# Nanobody design against a DUF6985 domain-containing protein

The target is a DUF6985 domain-containing protein from Coriobacteriia.

Target sequence: MSKVDKTIWGRKLQLKVIYDCFEDEKIAPSQEKALSSFLGDCPEVELSLASLKNYCEKHSAGKIKADDIDNVYKYVVPRSIFVMRKPKGAVALLCDFKFDIEHGIAIVFKDGRLESITTQNAVM

Starting nanobody, numbered sequentially along its chain: QVQLVESGGGLVQPGGRLRLSCAASGFTSSINFMQWYRQSPGTERELVAAIIWRSGSTDYGDSVKGRFTISRDNAKTTVYLEMNSLKPEDTATYYCSAFNPEGKYWGRGTQVTVSS

In silico complex, binder last:
């Protein structure tokens, strides 16, 4: 299991890379391309911050407001990159989530654009 | 070393029943969730069922909802798939998967064949 460095929301992180493959299945060329694109210049990661803050508010049971979040790392901590097989070109940034430890957060980027913010089990 | 071992597959007639088991071992961290997938030749794999390990919350693919039930045995670290009202379209290799902070793991699969 390899790790990669990436700066996310102003913090340099070391993230585990998880490929969506069966045990006997090879990494697809589309998966390699998706990871390379995500690790390169992907400004949508920084742009996703507003959407992520709204997600935090929605799932906080009224405890926080999106506009009051100045340090998203209090609530969301990226841990790994899940390189999806389907849809092609998609990766999910898998994060711990303070308000839902069991489901976490998956931030899905497809072709360099934010696709969705959801639970980890919804995308894995 | 992590292992997922599926069992319980076989040949069954339409309308029949099967129960699959997946025994997990070798995990050093808690399992977050476990899933069943299936794949027929020439198709992409399909999520069949999922269970969140701590809460027991379940989810199902649309094609099996109401017919299949996923459950778990925490003490044995085992997940089950009870399959009822089986159809020829359910014929596939069924794979167990597990996710924890260290990665996503797969079993080798067990064959289910629904045929008259």
């Amino acid at each position: 299991m390899s790790k990669v460095d990436k700066t996310i929301w102003g913090r340099k992180l070391q993230l585990k890379v998880i490929y969506d493959c069966f045990e006997d299945e090879k990494i697809a060329p589309s998966q390699e391309k998706a990871l390379s694109s995500f690790l390169g210049d992907c400004p949508e990661v920084e742009l996703s911050l507003a959407s992520l803050k709204n997600y935090c508010e929605k799932h906080s049971a009224g405890k926080i407001k999106a506009d009051d979040i100045d340090n998203v790392y209090k609530y969301v901590v990226p841990r790994s990159i899940f390189v999806m097989r389907k849809p092609k070109g998609a990766v999910a940034l898998l994060c711990d989530f303070k308000f839902d430890i069991e489901h976490g957060i998956a931030i899905v980027f497809k072709d360099g654009r934010l696709e969705s913010i959801t639970t980890q089990n919804a995308v894995m | 070393q992590v292992q997922l071992v599926e069992s319980g597959g076989g040949l069954v007639q339409p309308g029949g029943r099967l129960r699959l088991s997946c025994a997990a071992s070798g995990f050093t961290s808690s399992i977050n969730f476990m899933q069943w997938y299936r794949q027929s030749p020439g198709t992409e794999r399909e999520l069949v069922a999922a269970i969140i390990w701590r809460s027991g919350s379940t989810d199902y693919g649309d094609s099996v909802k109401g017919r299949f039930t996923i459950s778990r045995d925490n003490a044995k670290t085992t997940v089950y798939l009870e399959m009822n009202s089986l159809k020829p379209e359910d014929t596939a290799t069924y794979y167990c998967s597990a996710f924890n902070p260290e990665g996503k793991y797969w079993g080798r699969g067990t064959q289910v064949t629904v045929s008259s």

All structures and binding outcomes here are computed, not measured.

## Step 1

Does the F33R+R54D+S55F+K104A variant retain less affinity than the starting nanobody?

Result: Yes, it is predicted to retain less. Originally, binder F33 in CDR1 rests against target N121 and M124. In CDR2, R54 grazes target E102 and S55 hydrogen-bonds to it, while K104 in CDR3 pairs with target D20 and lies against target F82 and M124. The variant cannot be placed reliably, and no single replacement can be blamed.

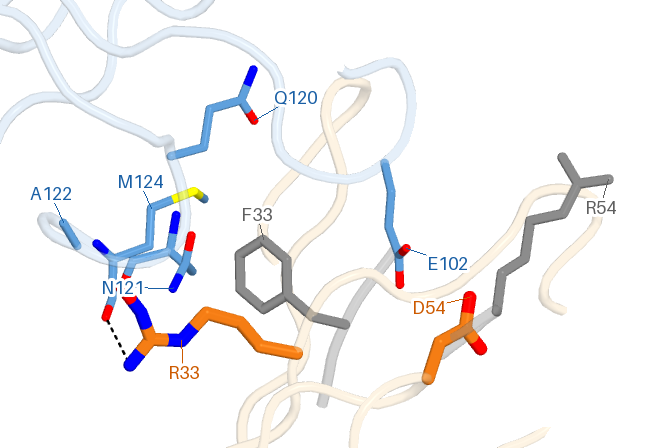
Binder F33R and R54D, with old side chains gray and new ones orange, beside target E102, N121 and M124 in blue. Each close-up shows one of several predicted models, with close polar atoms joined by dashes; the discussion ignores those that don't recur across predictions.

## Step 2

If F33L+I52T+S55Y+F99W were made, would you expect a stronger or weaker binder?

Result: Weaker, by prediction. Besides altering binder F33 and S55, this replaces I52, which leans on target E102, and F99, which meets the hydrophobic target residues L94 and M124. No dependable pose emerges, so the starting design stays.

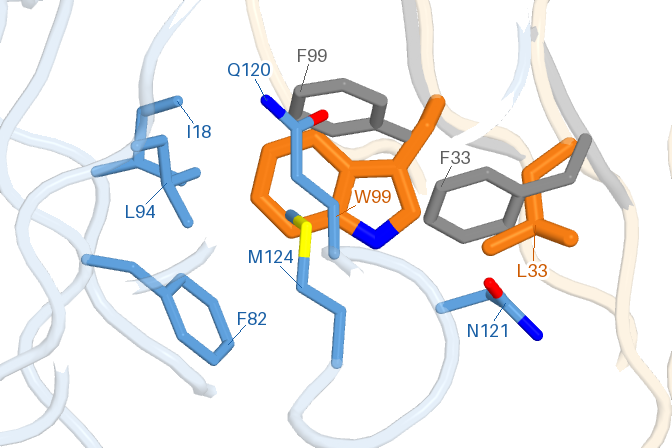
F99W and F33L, superimposed on the earlier pose, near target L94, N121 and M124.

## Step 3

What verdict would you give K104H for binding the target?

Result: Unfavourable; predicted binding goes down. Histidine is shorter than lysine and mostly uncharged. It may give up the salt bridge to target D20 without packing well enough on target F82 and M124 to compensate, though its placement is uncertain.

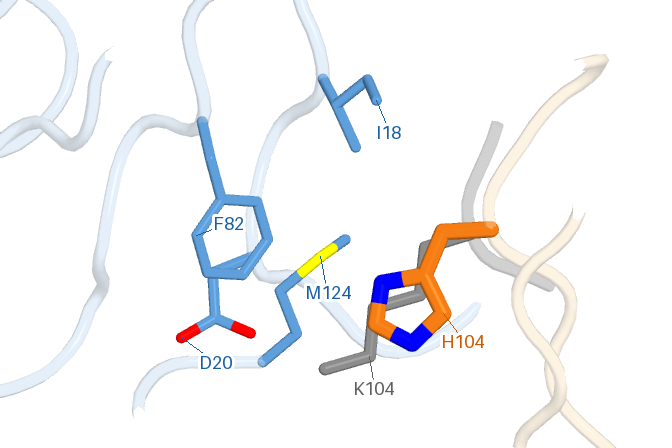
K104H beside target D20, F82 and M124.

## Step 4

Does F33N retain less affinity than the best design so far?

Result: Yes, its computed affinity is lower, and its pose is unresolved. Binder F33 offers a broad nonpolar face to target N121 and M124, which a small, polar asparagine probably cannot match.

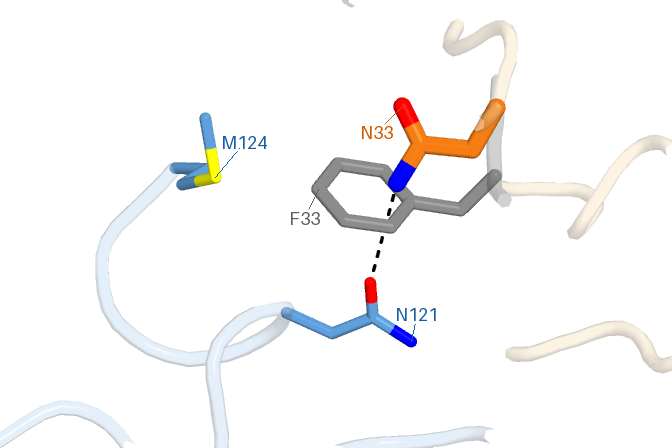
F33N beside target N121 and M124.

## Step 5

Would P101H make a stronger or weaker binder?

Result: Much stronger, by prediction. In CDR3, binder P101 only brushes target K16, whereas histidine lies against target R79 and hydrogen-bonds to target D96. A ring that both packs and makes polar bonds seems to suit this charged patch. Elsewhere, binder F33 reaches target Q120, and binder R108 loses its salt bridge to target E23. P101H is carried forward.

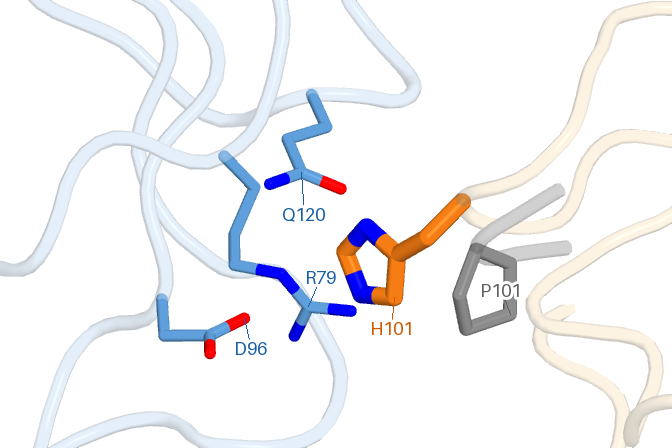
P101H among target R79, D96 and Q120.

## Step 6

What is your verdict on F33S?

Result: Unfavourable; predicted binding falls sharply. Binder F33 now covers target Q120, N121 and M124, and the serine variant has no trustworthy pose. As with asparagine, the likely cause is loss of the ring's packing surface.

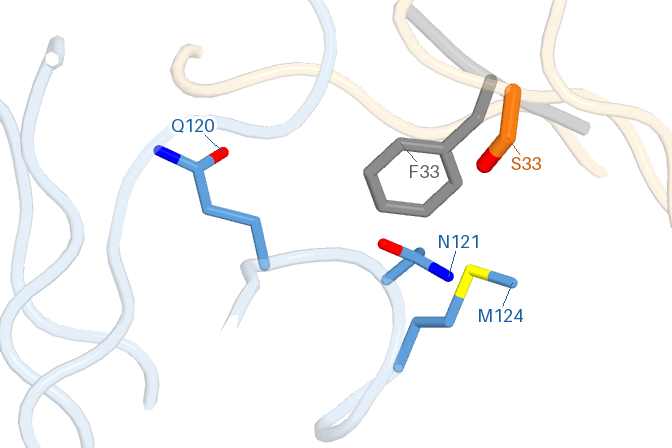
F33S beside target Q120, N121 and M124.

## Step 7

Does S55G retain less affinity than the best design so far?

Result: No, it is predicted to hold more. Binder S55 gives up its hydrogen bond to target E102, which glycine hardly reaches. However, binder S57 now bonds to that glutamate, binder R54 meets target I101, and binder F99 meets target F82.

Glycine's flexibility may let CDR2 settle more comfortably. The gain comes even though binder E44 stops packing against target K86 and binder R45 loses its salt bridges to target D20 and E25. S55G is kept.

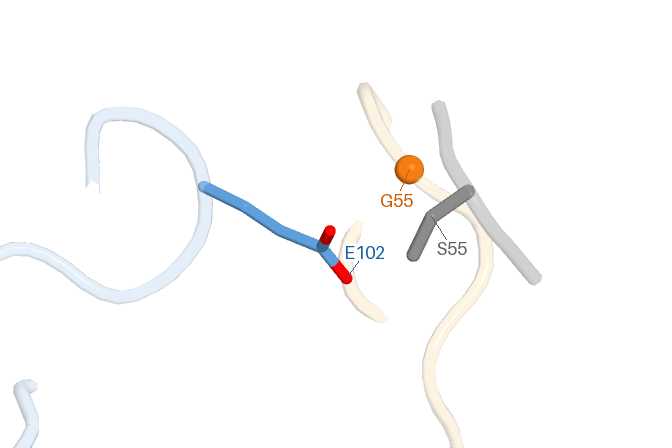
S55G beside target E102.

## Step 8

With R54D+G55R, would you call the binder stronger or weaker?

Result: Much weaker in the prediction, with no reliable pose. Binder R54 lies against target I101, and aspartate would shorten that reach while bringing negative charge near target E102. Arginine at 55 also removes glycine's flexibility. Either replacement could be responsible.

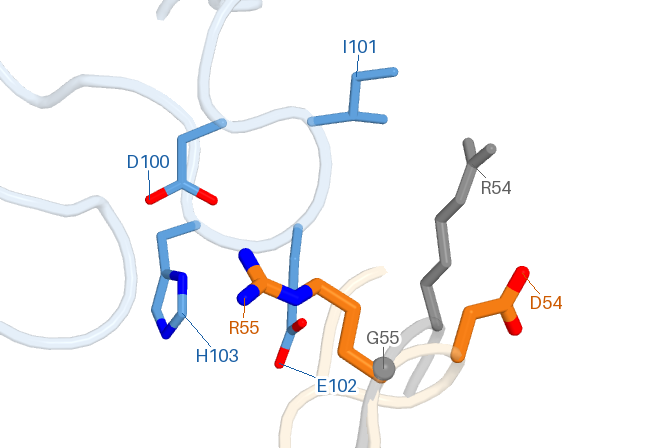
R54D and G55R, superimposed on the earlier pose, near target D100, I101, E102 and H103.

## Step 9

How would you judge E102Y+G103P for binding?

Result: Unfavourable; computed binding drops steeply. The binder's own E102 holds target K16 through a salt bridge and a backbone hydrogen bond, while binder G103 skims target I18. Tyrosine removes the charge and proline restricts the backbone. Both are plausible costs, but there is no dependable structure to check.

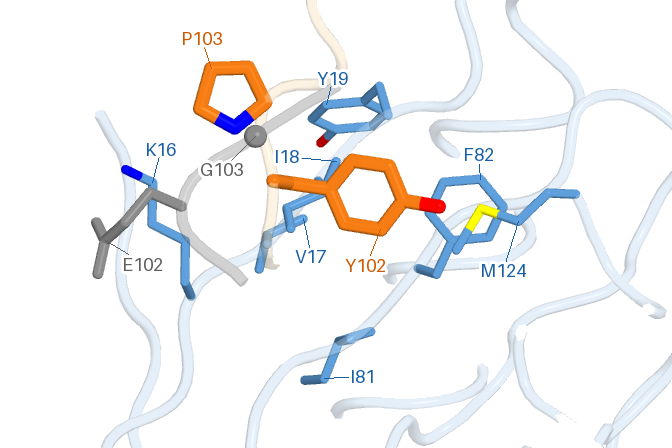
Binder E102Y and G103P, superimposed on the earlier pose, near target K16, I18 and F82.

## Step 10

Does S29T+I31P+I52Y+K104L retain less affinity than the best design so far?

Result: No, its predicted affinity is higher. Binder Y52 keeps isoleucine's contacts with target E102, H103 and N121 and adds a hydrogen bond to N121. Binder L104 stays against target F82 but cannot pair with target D20, a role that binder R45 resumes. Positions 29 and 31 make no lasting contact before or after.

The backbones of binder G55 and G56 now bond to target E102, while binder F99 leaves target F82 and binder W106 leaves target E23. A better-seated CDR2 may explain the gain, but no replacement is tested alone. All four are carried forward.

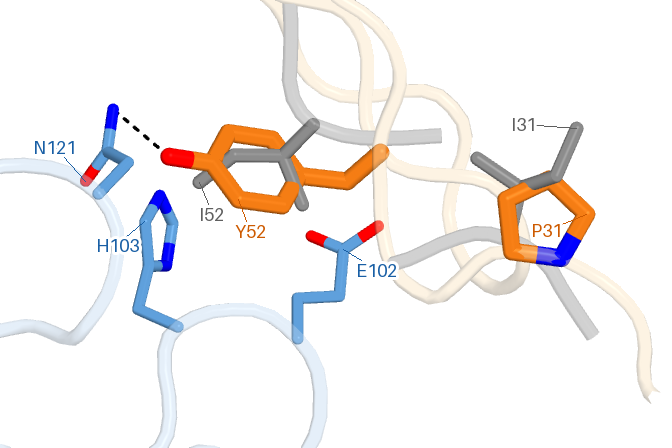
I52Y and I31P, shown with target E102, H103 and N121.

## Step 11

Would N32V+F99W give a stronger or weaker binder?

Result: Much weaker, by prediction. Binder position 32 merely trades a glancing contact with target Q120 for one with target E102. W99 keeps phenylalanine's contacts with target I18, L94 and M124, and even adds a hydrogen bond to target Q120.

However, binder H101 loses its packing on target R79 and the bond it has by now formed with target S80, and binder G56 releases target E102. The larger ring may disturb its neighbours, although N32V could contribute.

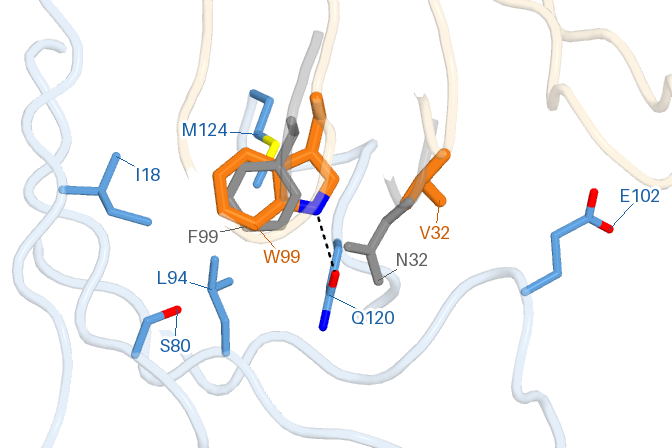
F99W and N32V with target I18, L94, E102, Q120 and M124.

## Step 12

What verdict would you give F33S+F99W+H101L+G103R?

Result: Unfavourable; predicted binding goes far down. Binder S33 only grazes target N121 and loses target M124. L101 gives up histidine's packing on target R79, S80 and L94, and its nonpolar side chain cannot hydrogen-bond to target S80 or Q120. Binder W99 again bonds to target Q120, position 103 swaps a faint contact with target I18 for one with E23, and binder E44 loses its salt bridge to target K86. Several losses probably add up.

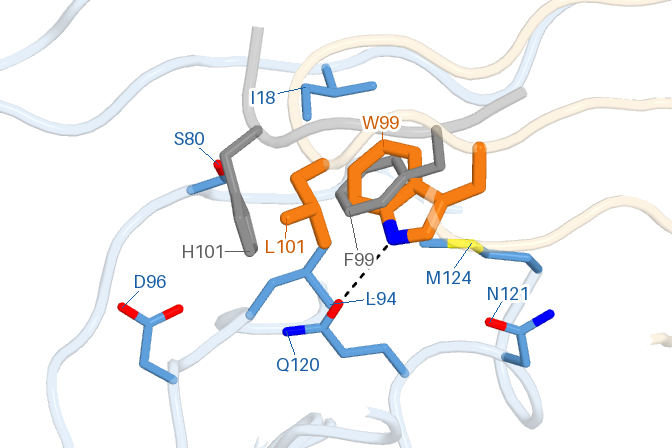
F99W and H101L among target S80, L94, Q120 and M124.

## Step 13

Does F99Y+G103S retain less affinity than the best design so far?

Result: Yes, far less is predicted. Binder Y99 keeps target M124 but loses I18 and L94, while S103, like glycine, scarcely meets target I18. Binder H101 loses contacts with target R79, S80 and L94, and a new bond from binder Q35 to the backbone of target M124 does not compensate. Tyrosine's hydroxyl may fit this hydrophobic patch poorly, or the loop may need glycine.

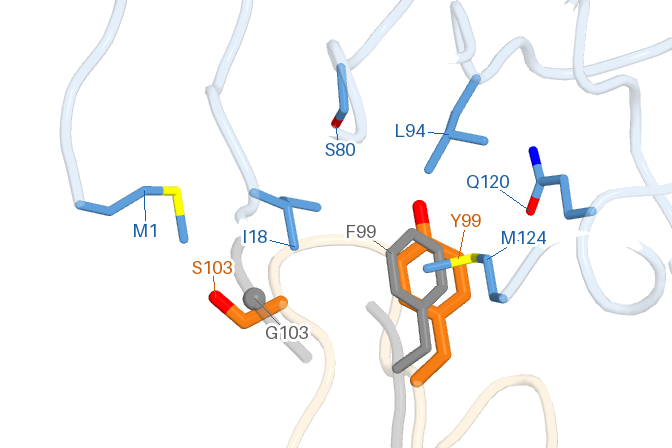
F99Y and G103S near target I18, S80, L94 and M124.

## Step 14

If S57Y were made, would binding be stronger or weaker?

Result: Much weaker, as computed. Binder S57 hydrogen-bonds to target E102 through both backbone and side chain. Tyrosine makes only marginal contact there, and the bond from binder G56 also disappears. The ring may be too bulky for this turn of CDR2.

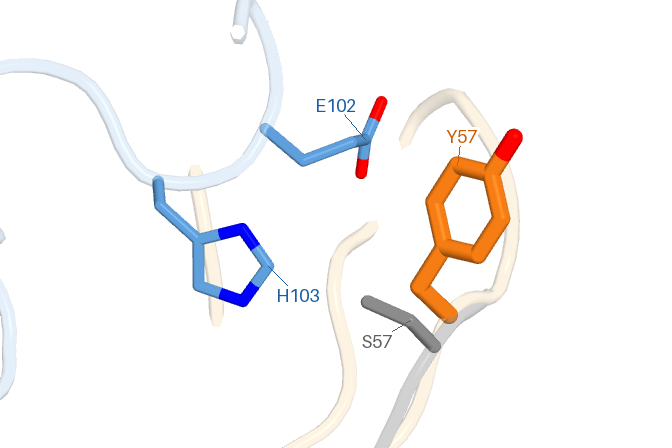
S57Y beside target E102 and H103.

## Step 15

What is your verdict on L104V?

Result: Unfavourable; modelled binding goes down. Leucine reaches target F82, whereas the shorter valine rests on target I18 instead. Binder F33 gains target Q120, but binder Y95 loses target F22. Being hydrophobic is apparently not enough at 104, where reach also seems to matter.

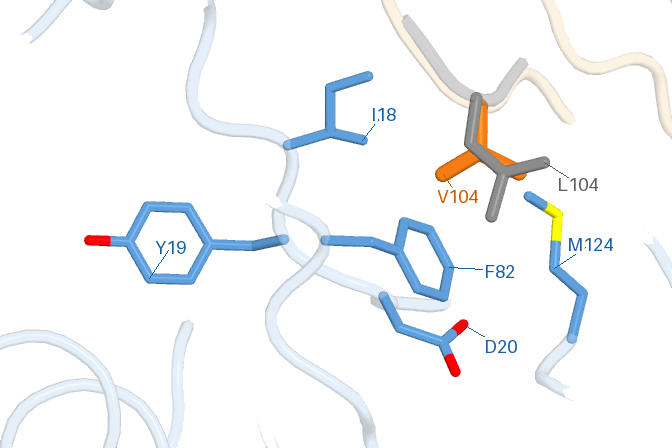
L104V near target I18, D20, F82 and M124.

## Step 16

Does S57I retain less affinity than the best design so far?

Result: No, predicted affinity is about the same. The hydrogen bonds from binder S57 and G56 to target E102 vanish, as they do with tyrosine, but isoleucine packs against that glutamate. This packing may make up the difference, suggesting that the bonds are replaceable. With no clear gain, serine stays.

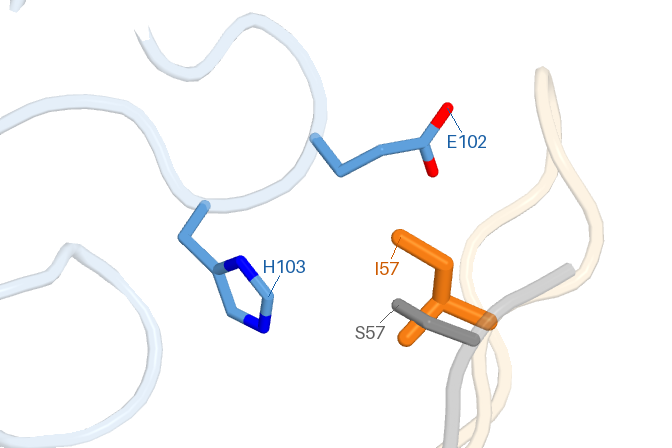
S57I beside target E102 and H103.

## Step 17

Would you call the Y52F+L104F variant a stronger or weaker binder?

Result: Stronger, by prediction. Binder F52 loses the hydrogen bond to target N121 but still lies against target E102, H103 and N121. Binder F104 keeps target F82 and extends to D20 and M124, while binder F33 regains target Q120. The broader surface at 104 is a plausible cause, though the replacements are not separated. Both are kept.

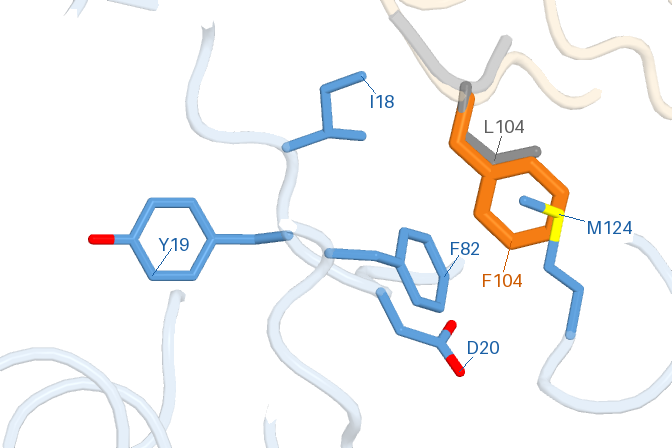
L104F near target D20, F82 and M124.

## Step 18

How would you judge S57A+F104W?

Result: Unfavourable; predicted binding falls a long way. Binder A57 loses serine's bonds to target E102 without supplying the packing that isoleucine offers. W104 keeps target F82 and M124 but loses D20, and binder R45 no longer bonds to the backbone of target M124. Alanine may be too small, tryptophan too large, or both.

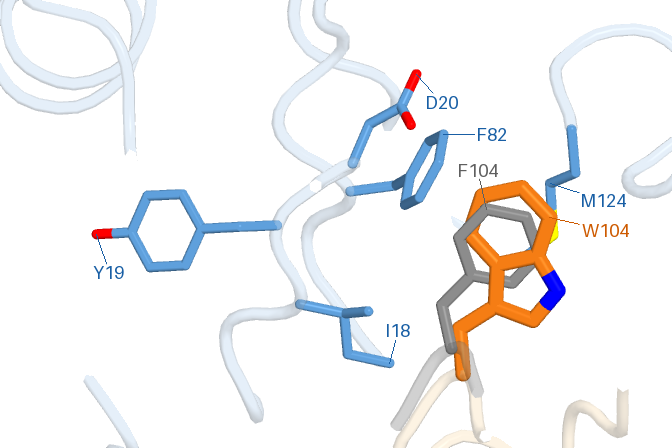
F104W near target D20, F82 and M124.

## Step 19

Does the binder's E102M variant retain less affinity than the best design so far?

Result: Yes, it is expected to retain far less. Uncharged methionine cannot keep the salt bridge to target K16 and finds no stable partner. The nanobody shifts, separating binder F33 from target Q120 and binder Y37 from target M124. The charge pair probably helps anchor the whole pose.

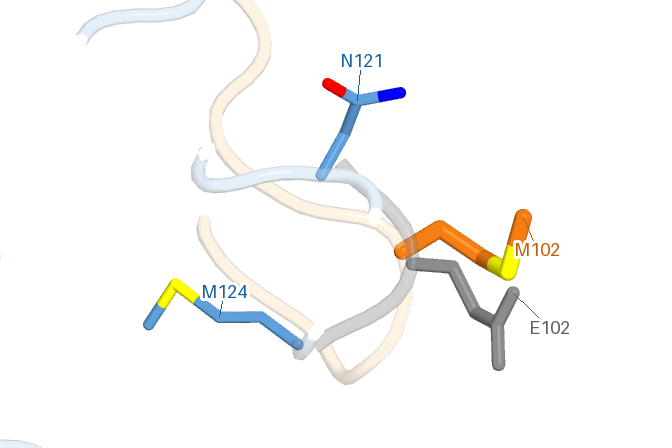
Binder E102M, with the old binder superimposed on the new pose, shown with target N121 and M124.

## The best design

The overall best comes from step 17 and carries S29T+I31P+I52F+S55G+P101H+K104F relative to the start. It is predicted to bind far better than the starting nanobody, and its interface is modelled with confidence.

Final sequence: QVQLVESGGGLVQPGGRLRLSCAASGFTTSPNFMQWYRQSPGTERELVAAIFWRGGSTDYGDSVKGRFTISRDNAKTTVYLEMNSLKPEDTATYYCSAFNHEGFYWGRGTQVTVSS

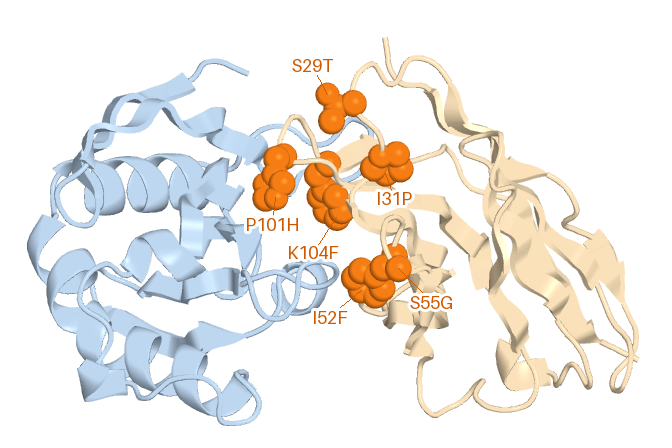
The final complex, with the target pale blue, the binder pale orange and side chains that differ from the start as orange spheres.

## What this target wants from a binder

The predictions favour phenylalanines at binder 33, 99 and 104, surrounding target M124 and reaching target I18, F82, L94 and N121. Beside them, they favour histidine at binder 101, packing on target R79 and L94 and bonding to target S80 and Q120, and glutamate at binder 102 to pair with target K16.

In CDR2, they favour an aromatic ring at 52, glycine at 55, and a residue at 57 that engages target E102, by hydrogen bonding as serine does or by packing as isoleucine does. The unchanged framework also takes part: binder E44 and R45 pair with target K86 and D20, binder Y37 meets target M124, and binder Y95 and W106 rest on target F22.

The predictions argue against small polar residues at binder 33, tyrosine at 57, losing the charge at 102, and histidine or valine at 104. Aspartate at 54, bulky residues at 55, larger rings at 99 or 104, and replacements of G103 also deserve caution, though they appear only in combination with other changes.